The target is large ribosomal subunit protein bL21 from Burkholderia mallei: MYAVIKTGGKQYKVAVGEKLKVEQIPADIDAEITLDQVLAVGEGESIQFGTPLVSGASVKATVVSHGRHAKVTIFKMRRRKHYQKHGGHRQNYTELRIDAINA

The starting antibody Fv, numbered sequentially along its heavy chain (HC) and light chain (LC), is: VH: QVQLVESGGGVVQPGRSLRLSCAASGFTISETRMHWVRQAPGKGLEWVAVIFSSVNYTYSVDSVKGRFTISRDNSKNTLFLQMNSLRAEDTAVYYCAKRLSDSGSFYVMDVWGQGTTVTVSS VL: QSVLTQPPSVSAAPGQKVTISCSGSSSNIDSYEVSWYQQLPGTAPKLLIYDDDERDSGIPDRFSGSKSGTSTTLGITGLQTGDEADYYCGTWSGSGSVWVFGGGTKLTVL

Backbone model:
């Protein structure tokens, strides 16, 4: 079983036991988080799509860590003035472990 | 285009409650992280609380924990701040603010309402 | 109490340059992205700079942000009388698990 979730403006395909890094959530390590924007749920060849969300679906996760992405040169969208910066930027993230997919 | 309008401020006695509203237009409140920030008369800005989109997470400054609750009604596109057990030090202008979607940080606030005034006076 | 230190006031003549400092620590400015806000008299705050040095949409390039270690600076060139306002730095504080603003700097254009 997998779910497609939306958080921090991005979509993720997740399964129980997987880890993912999402936009910073300042919860304590080991806190339980419920992700409630579930766009799809799949099992085998069966897929249930939401319109836009799958009704009653949620994903439970545990906060594993907080960190910053490695320093990189960043290309920005055209409407931004800084396409590349000396020293780059490092964005903060929260690492989650997927504990359950409730469909 | 994008607008936030606060309401519900007033003059109340200590220990009483108020509920502030922040009506949003030009964007969908349930897809955006939202904040409350306050400013006491003649003082600087103080962040109060945040409600996240897509996760069941809210967070507030220690001075209001247990007394203030941030929430939203997605069907009305409206943010709320329930303020219980009000104290004189809660006297301030209260702003709601929208998180900037292009930032990698949850706490960058790009659109602000004009504020609603809360006076807690004995 | 503000954990981010700003000068209470700065002043300069129209057309000149001014900088506004904001000093913090390893648990805030050095670890998290800084944003800067302008508050004109009697109005709500307005975002100027985010992610340390990115201008928000519609902000003229005479406003700039920079960060070095535990210190960040807002720079304003070509000062105009309409720039007279309070300016706040802000960031997340890991040690307190709270968003913090600096105490604010009143800019006077003389």
């Amino acid at each position: 079983m997998y779910a497609v979730i939306k958080t921090g403006g991005k979509q993720y395909k997740v399964a129980v036991g997987e880890k993912l890094k999402v936009e910073q959530i300042p919860a304590d390590i080991d806190a339980e988080i419920t992700l409630d924007q579930v766009l799809a749920v799949g099992e085998g060849e069966s897929i249930q799509f939401g319109t836009p969300l799958v009704s009653g679906a949620s994903v439970k996760a545990t906060v594993v860590s907080h960190g910053r992405h490695a320093k990189v040169t960043i290309f920005k969208m055209r409407r931004r003035k800084h396409y590349q910066k000396h020293g780059g930027h490092r964005q903060n993230y929260t690492e989650l472990r997927i504990d359950a997919i409730n469909a | 285009q994008v607008q936030l309008v606060e309401s519900g401020g007033g003059v109340v006695q200590p220990g009483r409650s108020l509920r502030l509203s922040c009506a949003a237009s030009g964007f969908t409140i349930s897809e955006t992280r939202m904040h409350w920030v306050r400013q006491a008369p003649g003082k600087g800005l103080e962040w109060v609380a945040v409600i996240f989109s897509s996760v069941n997470y809210t967070y507030s400054v220690d001075s209001v924990k247990g007394r203030f609750t941030i929430s939203r009604d997605n069907s009305k596109n409206t943010l709320f701040l329930q303020m219980n057990s009000l104290r004189a030090e809660d006297t301030a202008v209260y702003y709601c603010a929208k998180r900037l979607s292009d930032s990698g940080s949850f706490y960058v606030m790009d659109v602000w309402g004009q504020g609603t005034t809360v006076t807690v006076s004995s | 109490q503000s954990v981010l230190t700003q000068p209470p006031s700065v002043s300069a003549a129209p057309g000149q340059k001014v900088t506004i400092s904001c000093s913090g620590s390893s648990s805030n400015i050095d670890s998290y992205e800084v944003s800067w806000y302008q508050q004109l008299p009697g109005t709500a705050p307005k975002l100027l700079i985010y992610d340390d040095d990115e201008r928000d949409s519609g902000i003229p390039d005479r406003f700039s942000g920079s960060k070095s270690g535990t210190s960040t600076t807002l720079g304003i060139t070509g000062l105009q009388t309409g720039d007279e306002a309070d300016y706040y730095c802000g960031t997340w504080s890991g040690s307190g698990s709270v968003w913090v603003f600096g105490g604010g700097t009143k800019l006077t254009v003389l």

All structures and outcomes described here are computed predictions, and none has been measured in an experiment.

HC Arg33 lies against target Glu23 and forms a salt bridge with it. What happens with the swap HC R33W?

Result: The variant comes out far behind in the prediction, so the starting design remains the reference, the design to beat. No reliable pose emerges. Tryptophan is bulky and uncharged, and probably cannot replace arginine as a partner for the carboxylate.

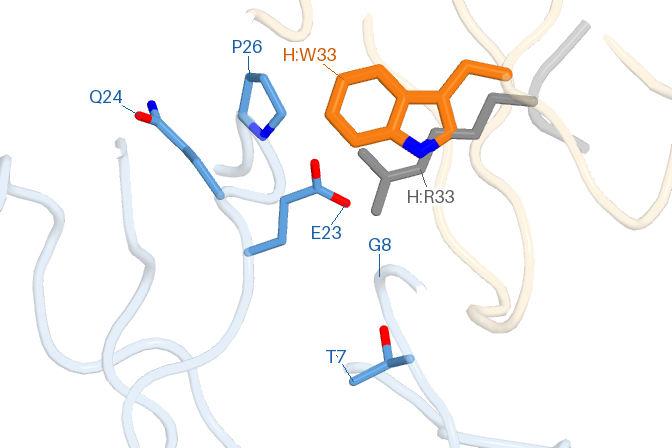
HC R33W is shown with the old side chain in gray, the new one in orange, and target residues, including Glu23, Gln24 and Pro26, in blue. Only one of the repeated predictions is pictured each time, with dashes for its possible hydrogen bonds; the text goes by what most predictions agree on, which may be fewer bonds.

HC Arg99 also forms a salt bridge with target Glu23, while LC Tyr32 rests on target Asn92. How does HC R99Y/LC Y32Q fare?

Result: Predicted affinity falls. LC Gln32 hydrogen-bonds to target Asn92, but HC Tyr99 only grazes target Glu23, and HC Ser54 and Asn56 lose contacts with target Asp36 and Thr34. The missing salt bridge is a plausible cause, though this trial cannot separate the swaps.

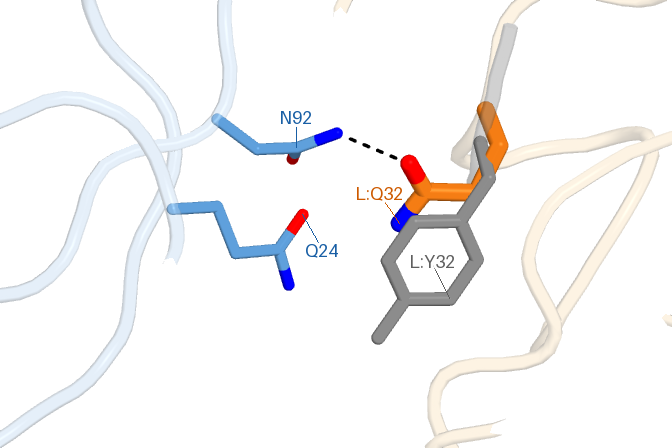
LC Y32Q is shown with target Gln24 and Asn92.

HC Tyr57 covers target Ile25, Pro26, Ala27 and Ile33 and hydrogen-bonds to the Pro26 backbone, whereas HC Asp102 has no lasting contact. What follows from HC Y57M/D102Q?

Result: The pair is predicted to be severely damaging, and the antibody cannot be placed with confidence. Suspicion falls on methionine, which offers neither tyrosine's flat ring nor its hydroxyl, but both residues change at once.

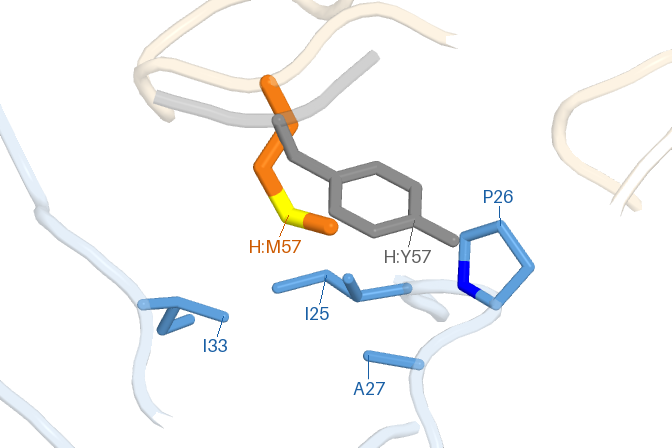
HC Y57M is shown with target Ile25, Pro26, Ala27 and Ile33.

What about HC R33W/Y57R, which replaces an arginine paired with target Glu23 and the tyrosine lying over target Pro26?

Result: This design underperforms badly in silico and has no trustworthy pose. HC R33W does the same alone, so the trial says little about arginine at HC position 57.

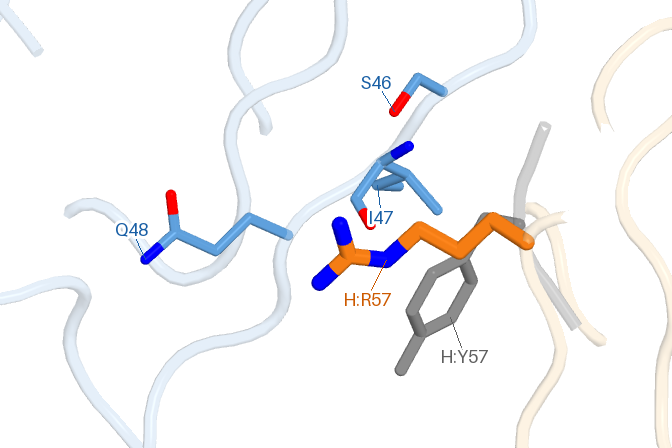
HC Y57R is shown with target Ser46, Ile47 and Gln48, the old binder overlaid on the new pose.

HC Asp102, in CDR-H3, has no steady partner on the target. Does making it hydrophobic with HC D102I matter?

Result: The swap is predicted to be tolerated, with no real change, and the reference stays. Isoleucine finds no partner either, which suggests that this side chain contributes little. That points more toward HC Y57M as the trouble in HC Y57M/D102Q, without proving it.

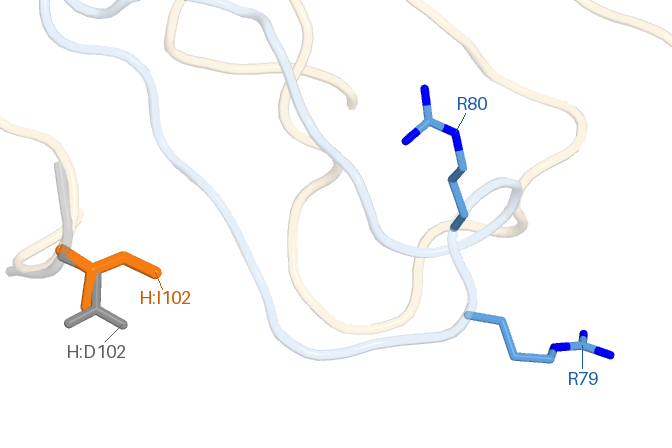
HC D102I is shown with target Arg79 and Arg80.

HC Tyr59 just brushes target Pro26, and LC Tyr32 sits against target Asn92. What comes of trading both rings for smaller polar groups in HC Y59S/LC Y32Q?

Result: Predicted affinity rises, and both swaps enter the reference. HC Ser59 makes no lasting contact, while LC Gln32 hydrogen-bonds to target Asn92. An amide may suit that polar neighbor, or shedding a little-used ring may help; neither swap can be credited alone.

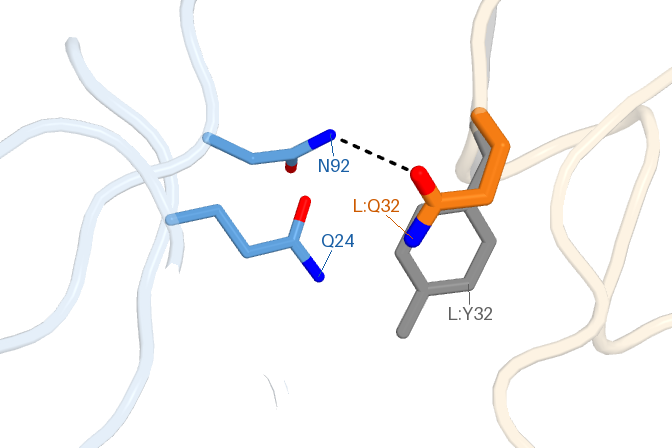
LC Y32Q appears beside target Gln24 and Asn92.

With LC Gln32 now hydrogen-bonded to target Asn92, what does LC Q32I do?

Result: It comes out behind the reference in the prediction. Isoleucine leans on target Gln91 and the pose shifts, bringing the CDR-H3 backbone to target Gly8 and Gly9 while LC Trp92 leaves target Pro26. A side chain unable to hydrogen-bond seems a poorer match for this polar patch.

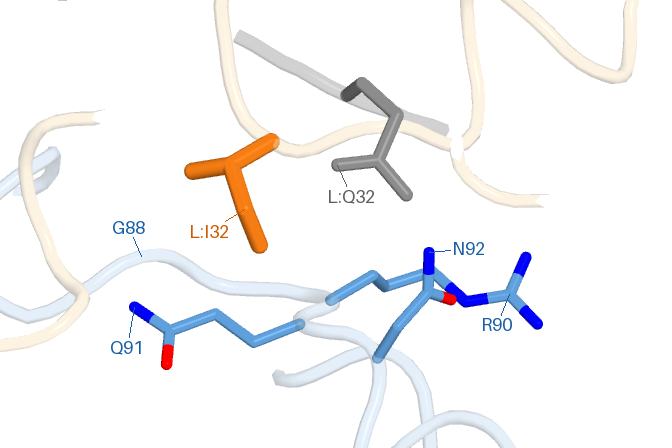
LC Q32I is shown with target Arg90, Gln91 and Asn92, the old binder overlaid on the new pose.

HC Val55, in CDR-H2, nestles against target Ile25 and Leu35. How does another small nonpolar residue serve in HC V55P?

Result: Predicted affinity falls sharply. Proline still touches those residues, along with target Ile33, but neighboring HC Ser54 rearranges its hydrogen bonds and loses the one to target Asp36, and HC Asn56 loses one to target Thr34. Proline's constrained backbone probably distorts the loop.

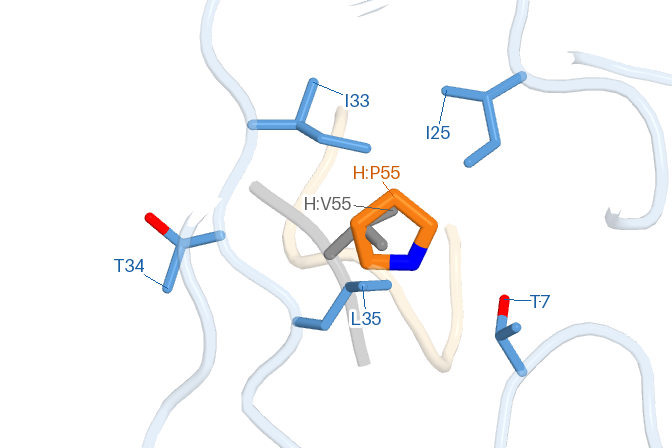
HC V55P is shown with target Ile25, Ile33, Thr34 and Leu35.

HC Ser54 touches target Thr7 and Gln37, hydrogen-bonds to Thr7, and pairs backbone to backbone with target Asp36. What is the effect of HC S54D?

Result: The variant outperforms the reference in silico and takes its place. Aspartate keeps the contacts with target Thr7 and Gln37 and bonds to the backbone of target Gly8 in place of Asp36. A short carboxylate is a good acceptor for backbone NH groups, which may outweigh the hydrogen bonds lost at HC Tyr57 and LC Gln32.

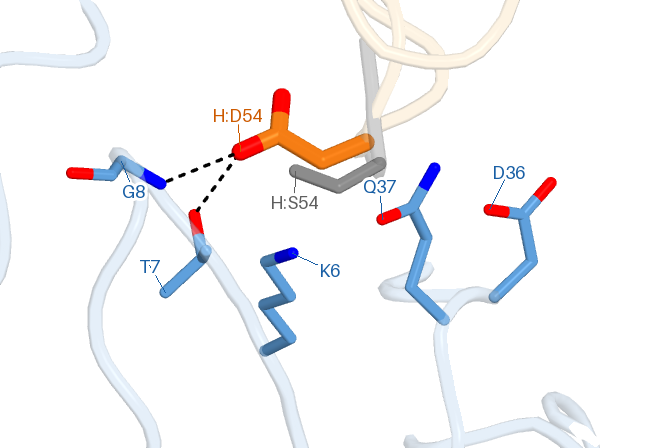
HC S54D is shown with target Thr7, Gly8, Asp36 and Gln37.

HC Tyr107, in CDR-H3, skims target Gln24 and Asn92. Where does HC Y107L leave the design?

Result: It comes out slightly ahead in the prediction, and the swap is carried forward. Leucine has no steady contact, but HC Phe106 reaches target Glu23 and LC Gln32 regains its bond to target Asn92. Meanwhile HC Phe52 and Tyr57 leave target Ile25, and LC Glu33 loses a salt bridge to target Arg68. These trades do not clearly explain the small gain.

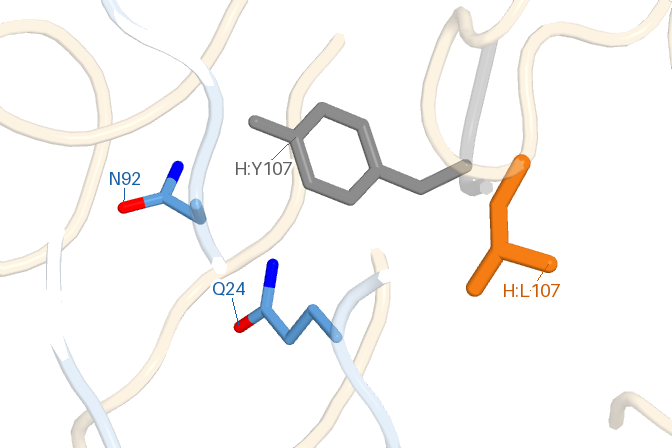
HC Y107L is shown with target Gln24 and Asn92.

HC Val55 now sits among target Ile25, Ile33 and Leu35. What if HC V55G removes its side chain?

Result: The swap is predicted to be highly damaging, and no dependable pose is found. Glycine likely leaves the hydrophobic patch uncovered and makes the loop more flexible. Together with the proline variant, this suggests that the position needs both nonpolar bulk and a suitable backbone shape.

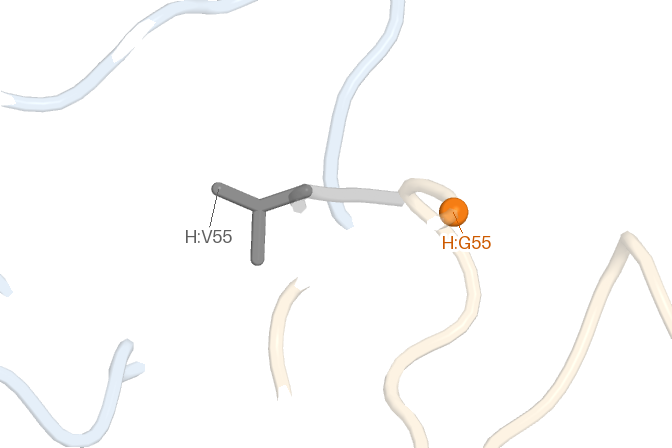
HC V55G is shown with the old binder overlaid on the new pose and no target residue near enough to draw.

LC Asp51, in CDR-L2, makes no persistent contact. How does a large aromatic residue do there, in LC D51Y?

Result: Predicted affinity holds about level, and the swap is not kept. Tyrosine lies against target Ile74 and His89 and hydrogen-bonds to target Gln91, while its backbone bonds to His89. LC Glu33 stops packing against that histidine, a possible offset, but the contacts do not explain why so much new interaction brings no gain.

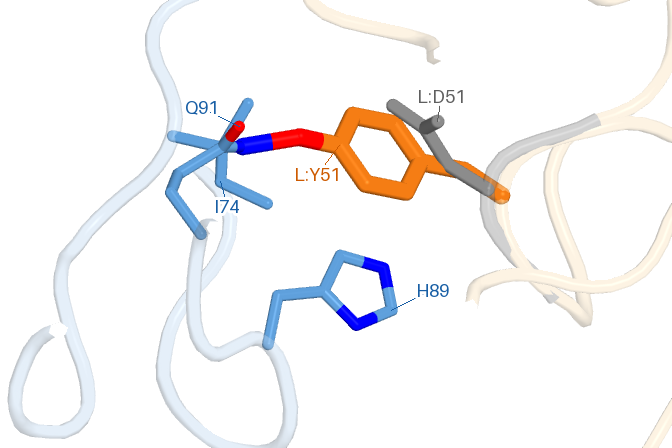
LC D51Y is shown with target Ile74, His89 and Gln91.

LC Trp92, in CDR-L3, rests against target Pro26. What does the smaller hydrophobic side chain of LC W92V bring?

Result: The design lands far behind the reference in the prediction. Valine makes no steady contact, and CDR-L1 hydrogen bonds to target Arg68, Asn92 and Gln24 are lost or rearranged. Aromatic faces pack well against proline rings, and valine is probably too short to fill that role.

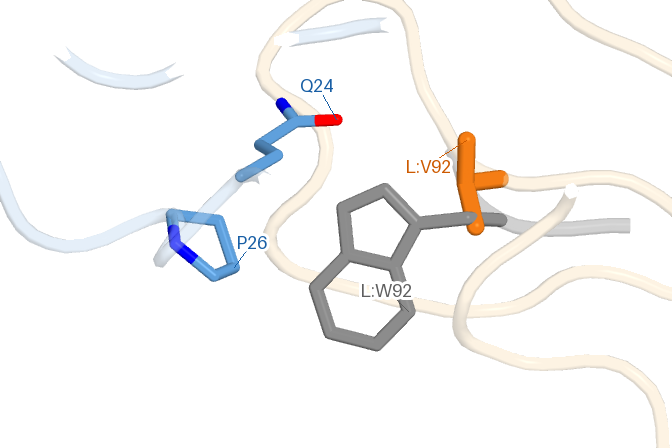
LC W92V is shown with target Gln24 and Pro26.

HC Arg33 pairs with target Glu23, and HC Val55 meets target Ile25, Ile33 and Leu35. What happens when one grows and the other shrinks in HC R33W/V55G?

Result: Predicted affinity drops steeply, with no credible pose. Each swap is very costly alone in the predictions, and nothing suggests that either compensates for the other.

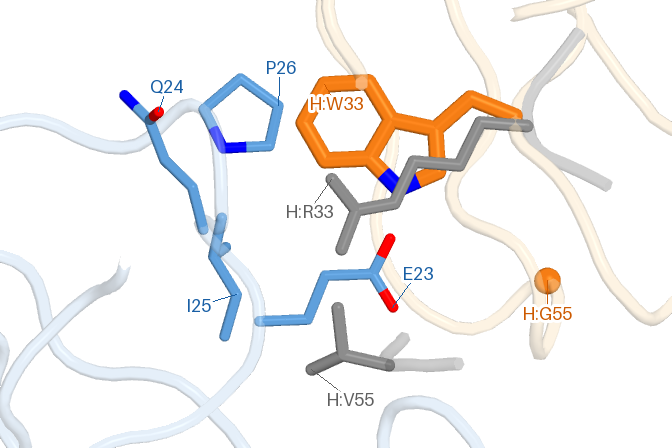
HC R33W/V55G is shown with target Glu23, Gln24, Ile25 and Pro26, the old binder overlaid on the new pose.

HC Asp54 hydrogen-bonds to target Thr7 and the backbone of target Gly8. How does reversing its charge with HC D54K turn out?

Result: The variant underperforms by a wide margin in silico. Lysine touches target Gln37 and recovers the backbone pairing with target Asp36, but gives up the Thr7 and Gly8 bonds. Serine and aspartate both offer a short side chain with an oxygen acceptor, so lysine's length, its charge or both may be at fault.

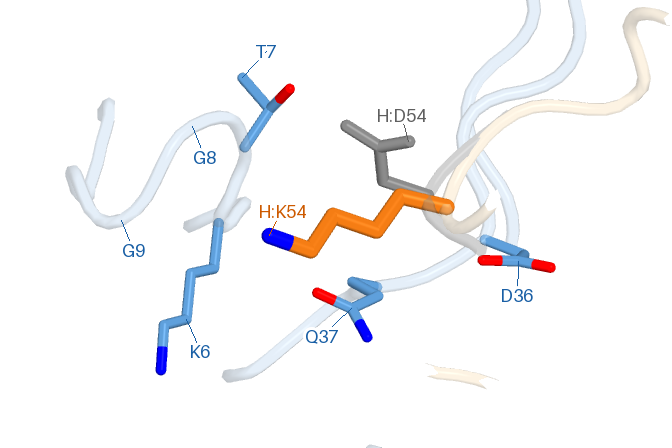
HC D54K is shown with target Lys6, Thr7, Gly8, Asp36 and Gln37.

HC Gly104, in CDR-H3, makes only glancing contact with target Gln91. What does a long, charged side chain do in HC G104R?

Result: The prediction is roughly a tie, and the reference stands. Arginine packs against and hydrogen-bonds to target His89, and its backbone bonds to target Gln91. It also sits near target Lys76 and Lys85, where repulsion may cancel the benefit.

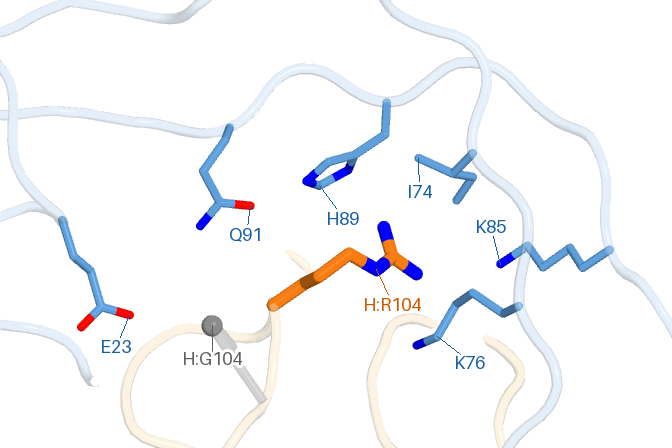
HC G104R is shown with target Lys76, Lys85, His89 and Gln91.

LC Glu33 lies against target His89 and hydrogen-bonds to it. What comes of shortening it with LC E33D?

Result: The swap is predicted to be tolerated, without advantage, and is not adopted. Aspartate forms a salt bridge with target Arg68 instead, while the HC Gly104 backbone picks up target His89. One polar arrangement apparently substitutes for another.

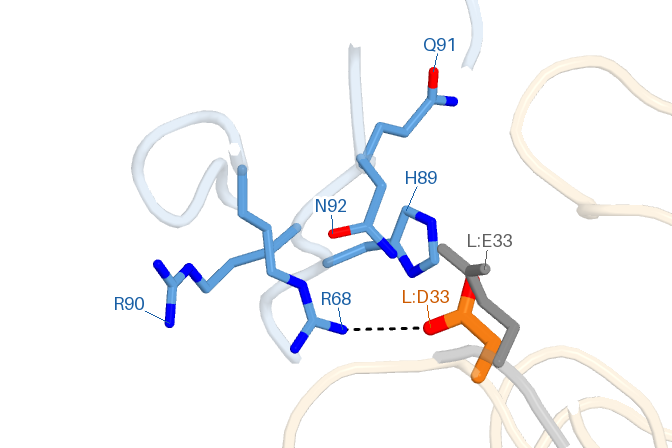
LC E33D is shown with target Arg68, His89 and Asn92.

The best design overall carries HC S54D/Y59S/Y107L and LC Y32Q, and it comes out far ahead of the start in the prediction, with a confidently modelled interface: VH: QVQLVESGGGVVQPGRSLRLSCAASGFTISETRMHWVRQAPGKGLEWVAVIFSDVNYTSSVDSVKGRFTISRDNSKNTLFLQMNSLRAEDTAVYYCAKRLSDSGSFLVMDVWGQGTTVTVSS VL: QSVLTQPPSVSAAPGQKVTISCSGSSSNIDSQEVSWYQQLPGTAPKLLIYDDDERDSGIPDRFSGSKSGTSTTLGITGLQTGDEADYYCGTWSGSGSVWVFGGGTKLTVL

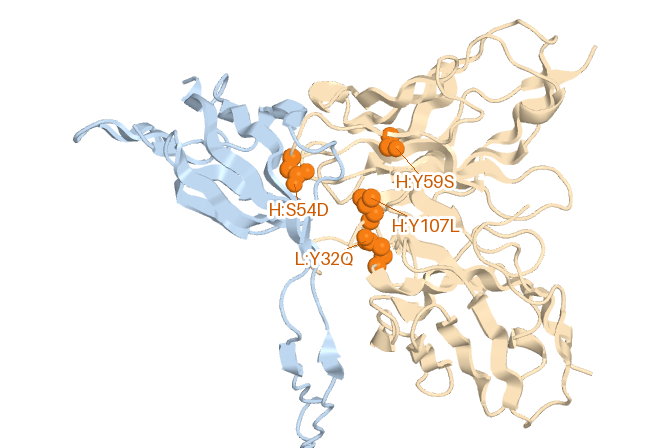
The whole final complex is shown with the target in pale blue, the binder in pale orange, and the side chains that differ from the start as orange spheres.

What, then, does this target want from a binder? The predictions favor aromatic rings around target Pro26, supplied by HC Phe52, Tyr57 and Phe106 and by LC Trp92, with the most direct evidence for the tryptophan. They favor arginines at HC positions 33 and 99 facing target Glu23, though only the first is tested alone. In CDR-H2, they prefer a compact hydrophobic valine at HC position 55 against target Ile25, Ile33 and Leu35, flanked by a short acceptor, HC Asp54, for target Thr7 and Gly8, and by HC Asn56 bonding to target Thr34.

Around that core, the favored design places polar LC Gln32 by target Gln24 and Asn92, and acidic LC Asp53 and Glu54 by target Lys85 and Lys76. The predictions argue against tryptophan at HC position 33, lysine at HC position 54, glycine or proline at HC position 55, isoleucine at LC position 32 and valine at LC position 92. Extra contacts near target His89 bring no clear predicted gain, so preserving the core appears to matter more than enlarging the interface.